Client: The target is an FeS cluster biogenesis domain-containing protein from Enterococcus, with this sequence: MELSISSEAQAVIQAKLKTGDRLLLDNEDGHGPFVDHAVSCQLNSGFRLLLVSEAIDAELLADYSIQLPTEIGPVFVKPSGTFLLDAVNCLMIEPSYKRLQLKSDGGILSPNIPIIRKEREDIG

The starting nanobody, numbered sequentially, is: EVQLVESGGGLVQAGGSLRLSCAASGSLSGISWEGWYRQAPGKQRVVVASINSDGLIFYSNSVKGRFTISRDNAKNTVYLQMNSLKPEDTAVYYCWLMKRTFRNYWGQGTQVTVSS

Predicted structure:
């Protein structure tokens, strides 16, 4: 299983990154430390890119056990998220709305991936 | 605790080569990623090269083909061979290690300066 990041997507993500952030390609399956309880429906196709501050306790990330190397460092995925991926996947910027999008050799897996920072203050 | 000590930085002319070393000590179980980041003046720290516990290697596009990362497991040392250096490679280079628990460890940094 591979994940690549286009040059345009790298620039967008890196502009939001801080030193020590952990990158999570997070499937919103209703489980884990970052569940957004305020959202009653899945407005995207179930993936977010989480930029998780180094200040957040590492034990909260234990479920993200799958590690994918990328052009901007390791990206972590829950085992449940791997069932939503293909053998070869790419994060890219779609040309119409300039949104981060996840594609594979089989087509678009997630048409809009929000990039969300998680700081220590965001953990309740 | 993990301690990381970099060495091998310095001043070099464009086109030259340098070899960085990062010696790791302390609690070395559970390593998932090791590598090198760099920070140019006024810029954020970005990845240069990384190697995971399975031996998979990744390079940023700006250094691919010019830099080589390697690891000596017996010495707990990670190397960065930097060839064909350019002025844009000028930065503080930081050794980096992440454990499977997501804990990051950083070296103190070593300056690399590439003169034109």

Consultant: All structures and binding outcomes here come from computational prediction, not measurement.

Client: What does the binder mutation F102W do?

Consultant: Predicted binding is reduced. F102, in CDR3, rests against target R22, L61, Y64 and F76, but tryptophan yields no reliable binding pose, perhaps because it is too bulky. The starting design remains the reference, our best so far.

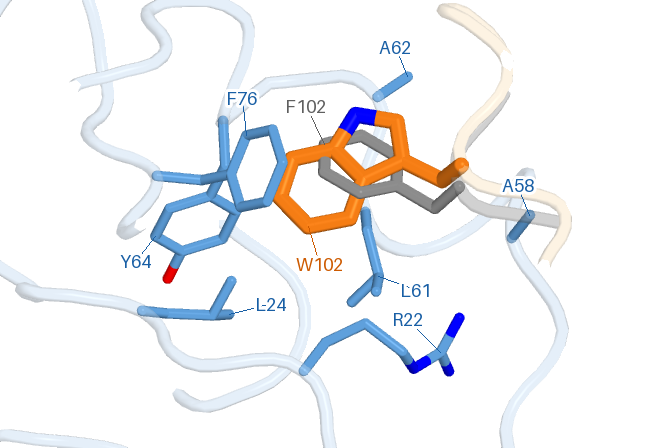
F102W near target R22, L61, Y64 and F76, with the old side chain gray, the new one orange and target residues blue. Each close-up shows one of several predicted models, with close polar atoms joined by dashes; the text counts only contacts that most of the models share.

Client: What about S32T, F102R and N104L together?

Consultant: Predicted affinity is much lower, and placement becomes uncertain. In the reference, S32 in CDR1 and N104 in CDR3 only graze the target. Putting a charge beside target R22 and L61 makes F102R a plausible culprit, though this step cannot isolate it.

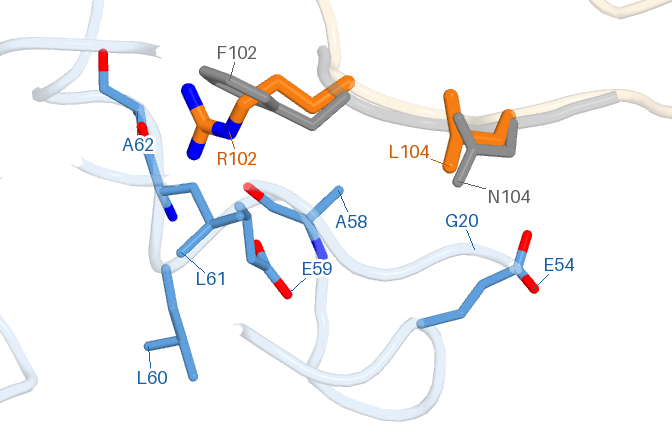
F102R and N104L overlaid on the reference pose, near target G20, E54 and L61.

Client: And S32Y, W33G and T101V?

Consultant: A large predicted loss, with no dependable pose. W33, in CDR1, hydrogen-bonds to target Q67 and lies against P69 and P74. Glycine offers no side chain to do either, although the other mutations may contribute.

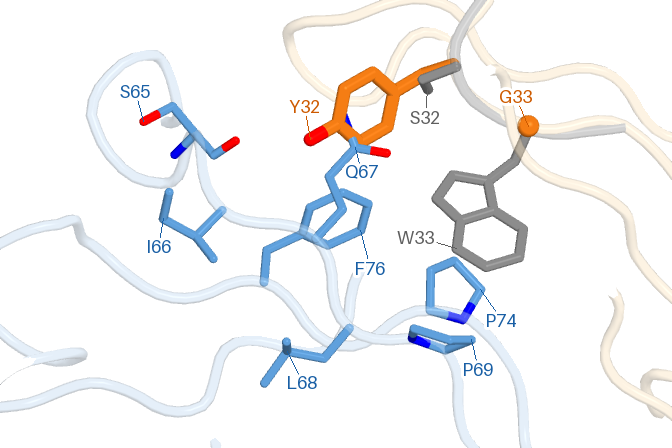
S32Y and W33G overlaid on the reference pose, near target Q67, P69 and P74.

Client: How does F102S fare alone?

Consultant: It is predicted to diminish binding sharply, and no convincing complex emerges. Serine is probably too small and polar to replace the ring against target L61, Y64 and F76.

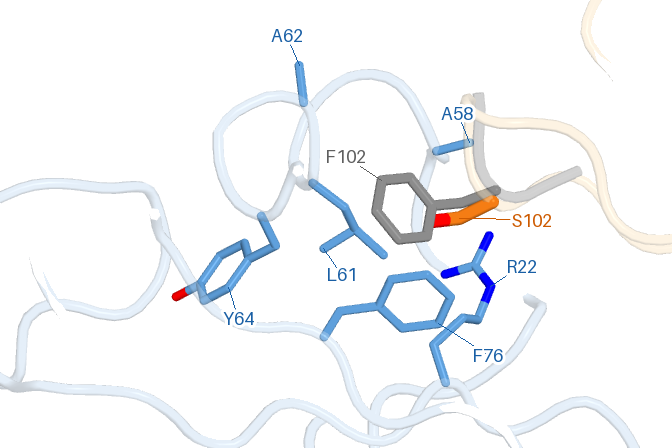
F102S overlaid on the reference pose, near target L61, Y64 and F76.

Client: What happens with W33F?

Consultant: Predicted binding is greatly improved, making this the new reference. Phenylalanine gives up the hydrogen bond to target Q67 but keeps the packing and extends it to L68 and F76. Binder S32, N52 and S53 now hydrogen-bond to Q67, suggesting that the smaller ring lets its neighbors settle closer. This seems to outweigh the framework contacts lost with target Q14 and I72.

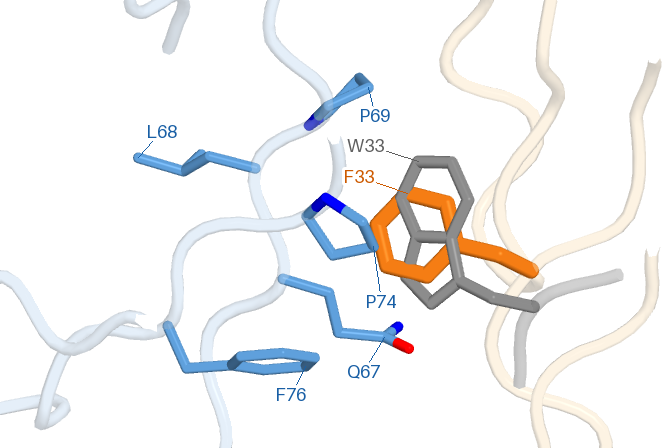
W33F beside target Q67, L68, P69, P74 and F76.

Client: And T101R, in CDR3?

Consultant: It is expected to be a much weaker binder, with no trustworthy pose. T101 only brushes target A58, so its contacts do not explain the size of the loss.

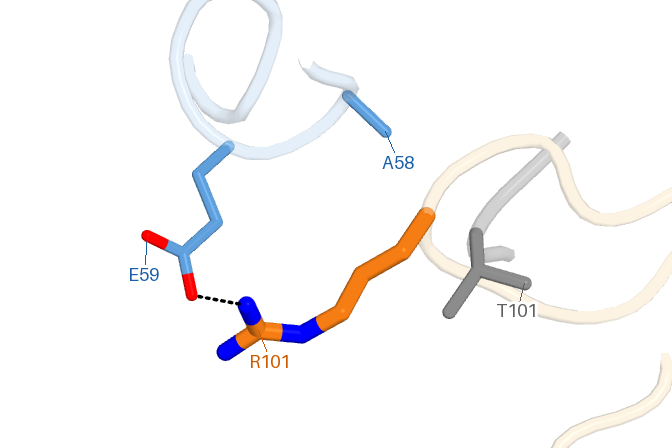
T101R near target A58 and E59.

Client: Suppose we combine L56S, F102L and R103K.

Consultant: Predicted affinity is lower. L102 preserves the packing and adds a backbone hydrogen bond to target R22, while K103 just reaches A58. In CDR2, S56 loses leucine's contact with target P69. The pose shifts, gaining target T19, G20 and E54 but losing L68, a contact with E71 and a bond to Q67's backbone. No single mutation can be blamed.

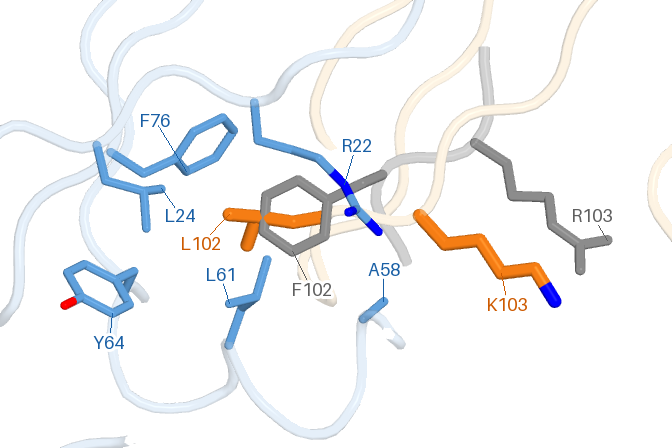
F102L and R103K near target R22, A58, L61 and F76.

Client: What of S32F, F58Y and T101I?

Consultant: Predicted binding is greatly reduced, and the nanobody finds no clear placement. Phenylalanine cannot make S32's side-chain hydrogen bond to target Q67, and F58Y adds a hydroxyl to a CDR2 ring lying along target P69, T70 and E71. Either could matter, as could T101I.

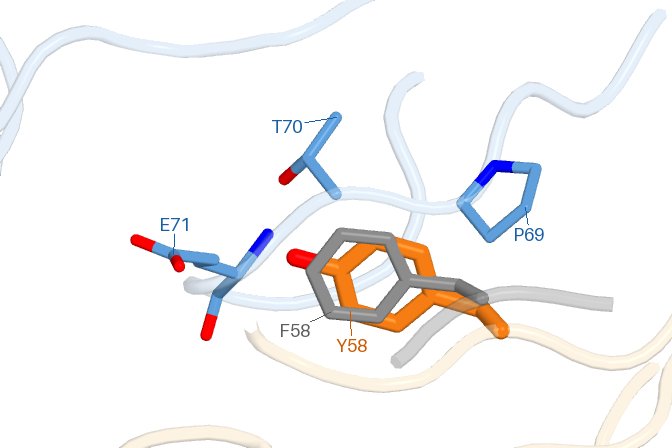
F58Y beside target P69, T70 and E71.

Client: Does D54T, in CDR2, change anything?

Consultant: It brings a predicted loss. Binder D54 hydrogen-bonds to target Q67, whereas threonine makes no lasting contact, and S32's bond to Q67 also disappears. Thinning that polar network may be the cost.

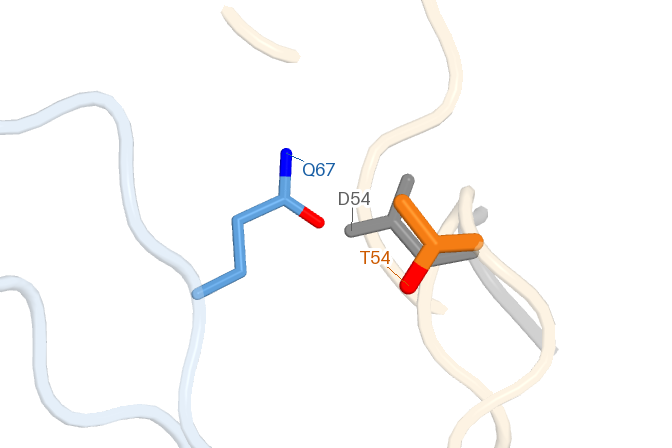
D54T near target Q67.

Client: How about F33S, F58Q and R100S?

Consultant: Predicted affinity is far lower, without a credible pose. R100 in CDR3 is marginal to the interface, but both rings pack on the target stretch around P69. Replacing them with polar groups probably strips away useful nonpolar contact.

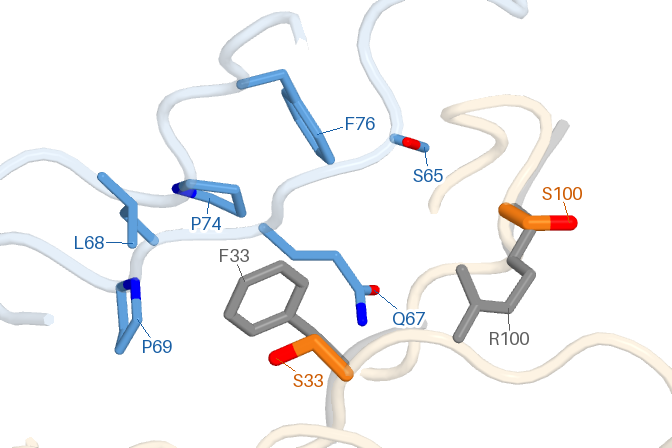
F33S and R100S overlaid on the reference pose, near target Q67, P69 and P74.

Client: And D54E, F58T and F102L?

Consultant: This combination is predicted to boost binding and becomes the reference. L102 again packs against target R22, L61 and F76, with a backbone hydrogen bond to R22. Binder T58 keeps only target T70, and the bonds from positions 32 and 54 to Q67 vanish. Meanwhile, framework R45, V46 and V47 gain target T19, Q14 and I72, respectively. These additions may compensate, but the credit belongs to the set.

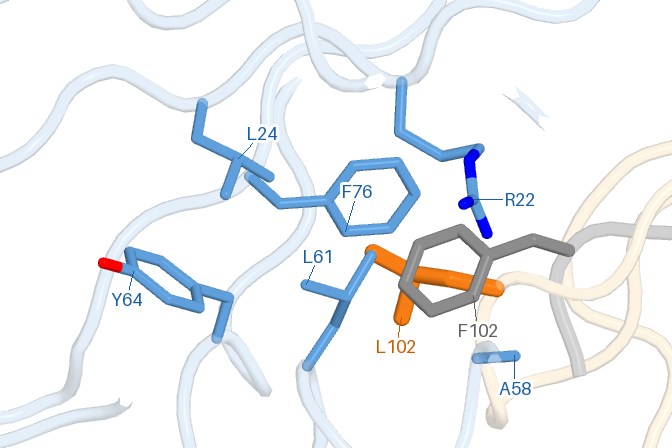
F102L beside target R22, L61 and F76.

Client: What does T101E do?

Consultant: Predicted binding is reduced. Glutamate skims target A58 just as threonine does, so the contacts offer no explanation.

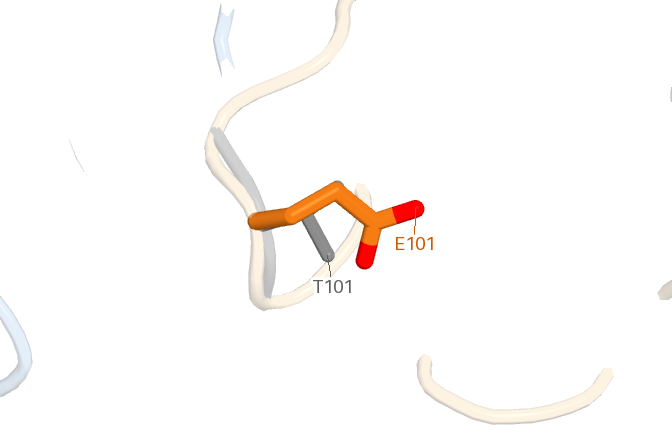
T101E, with no target residue close enough to be drawn.

Client: What about F33Y, T58F and L102F?

Consultant: A large predicted loss, leaving the pose unresolved. F58 and F102 both worked in earlier references, so suspicion falls on tyrosine's hydroxyl near target P74 and F76. That is tentative, since the rings are returning to an altered binder.

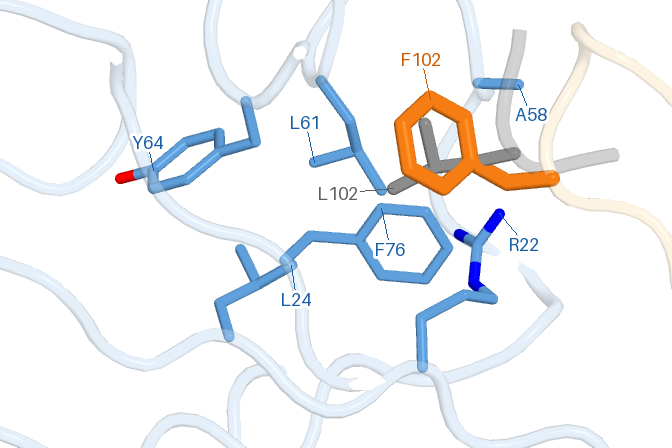
L102F near target R22, L61, Y64 and F76.

Client: And F33I with L56S and R103K?

Consultant: Predicted affinity is higher, so this becomes the reference. I33 retains target Q67 and P74 but releases P69 and F76, while S56 and K103 make only glancing contact. Binder N52 gains a hydrogen bond to target Q67, and Q44 regains one to Q14's backbone, perhaps reflecting better seating. L56S, F102L and R103K, unfavorable together earlier, are now all present, so context appears to matter.

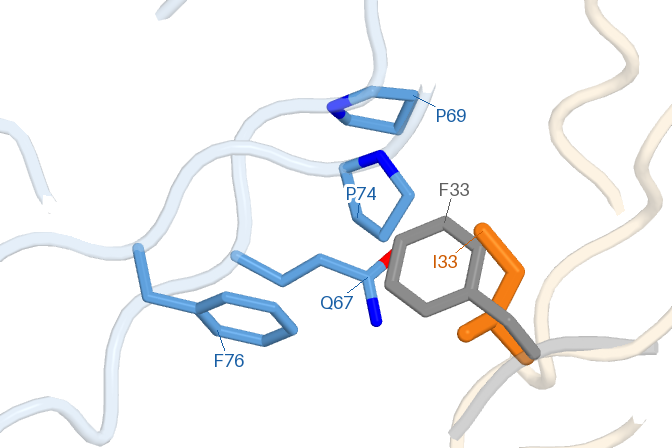
F33I near target Q67, P69, P74 and F76.

Client: What comes of I33W, M98F and L102F?

Consultant: The result is expected to be a far weaker binder. W33 hydrogen-bonds to target Q67 and reaches P69, F98 in CDR3 keeps methionine's contacts with R22 and F76, and F102 trades packing on R22 for A58 and Y64. However, binder N52 and W106 lose their hydrogen bonds to target Q67 and E54. The added bulk may hinder a close fit.

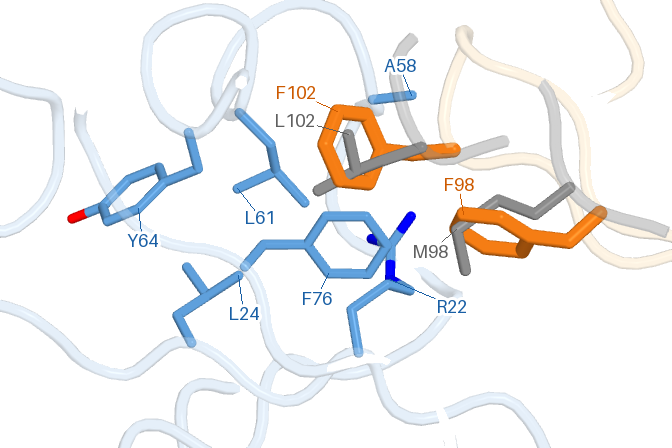
L102F and M98F near target R22, L61, Y64 and F76.

Client: And T101S, K103P and N104S?

Consultant: Predicted binding is strongly reduced, with no settled pose. In the reference, N104 hydrogen-bonds to target E54 and the backbone of G20. Serine may be too short for that, and proline may distort CDR3, but their effects cannot be separated from each other or from T101S.

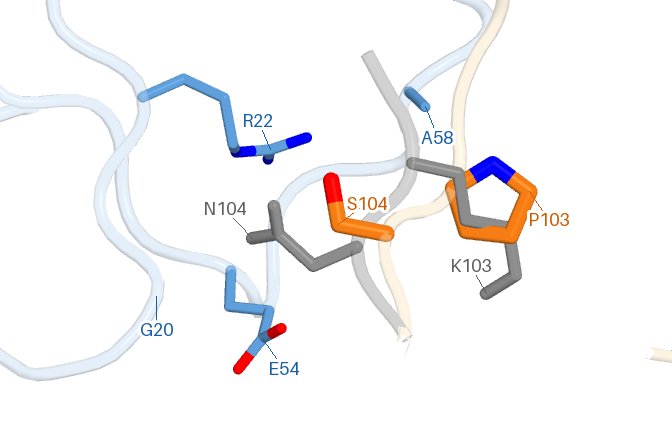
N104S and K103P overlaid on the reference pose, near target G20, R22 and E54.

Client: Which design is best overall?

Consultant: The one carrying W33I, D54E, L56S, F58T, F102L and R103K relative to the start. Its predicted binding is greatly improved, and its modelled interface is confident. Its sequence is: EVQLVESGGGLVQAGGSLRLSCAASGSLSGISIEGWYRQAPGKQRVVVASINSEGSITYSNSVKGRFTISRDNAKNTVYLQMNSLKPEDTAVYYCWLMKRTLKNYWGQGTQVTVSS

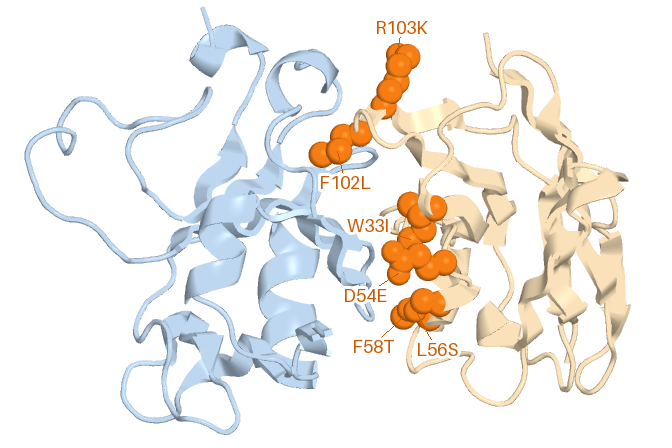
The final complex, with the target pale blue, the binder pale orange and side chains differing from the start as orange spheres.

Client: So what does this target want from a binder?

Consultant: The predictions favor moderately sized hydrophobic side chains at two binder positions: isoleucine or phenylalanine at 33, against target Q67 and P74, and leucine at 102, against R22, L61 and F76, where phenylalanine also serves in some backgrounds. Binder W96 and M98 add nonpolar contact with target P74 and F76.

Around these, the favored design has hydrogen-bonding partners: N52 for target Q67, N104 for G20 and E54, and W106 for E54. Framework residues 44 to 47 cover target Q14, T19 and I72, while T58 meets T70.

The predictions argue against tryptophan at 33 or 102, serine at 102, and arginine or glutamate at 101. Glycine, serine and tyrosine at 33 also look unfavorable, though they appear only alongside other mutations.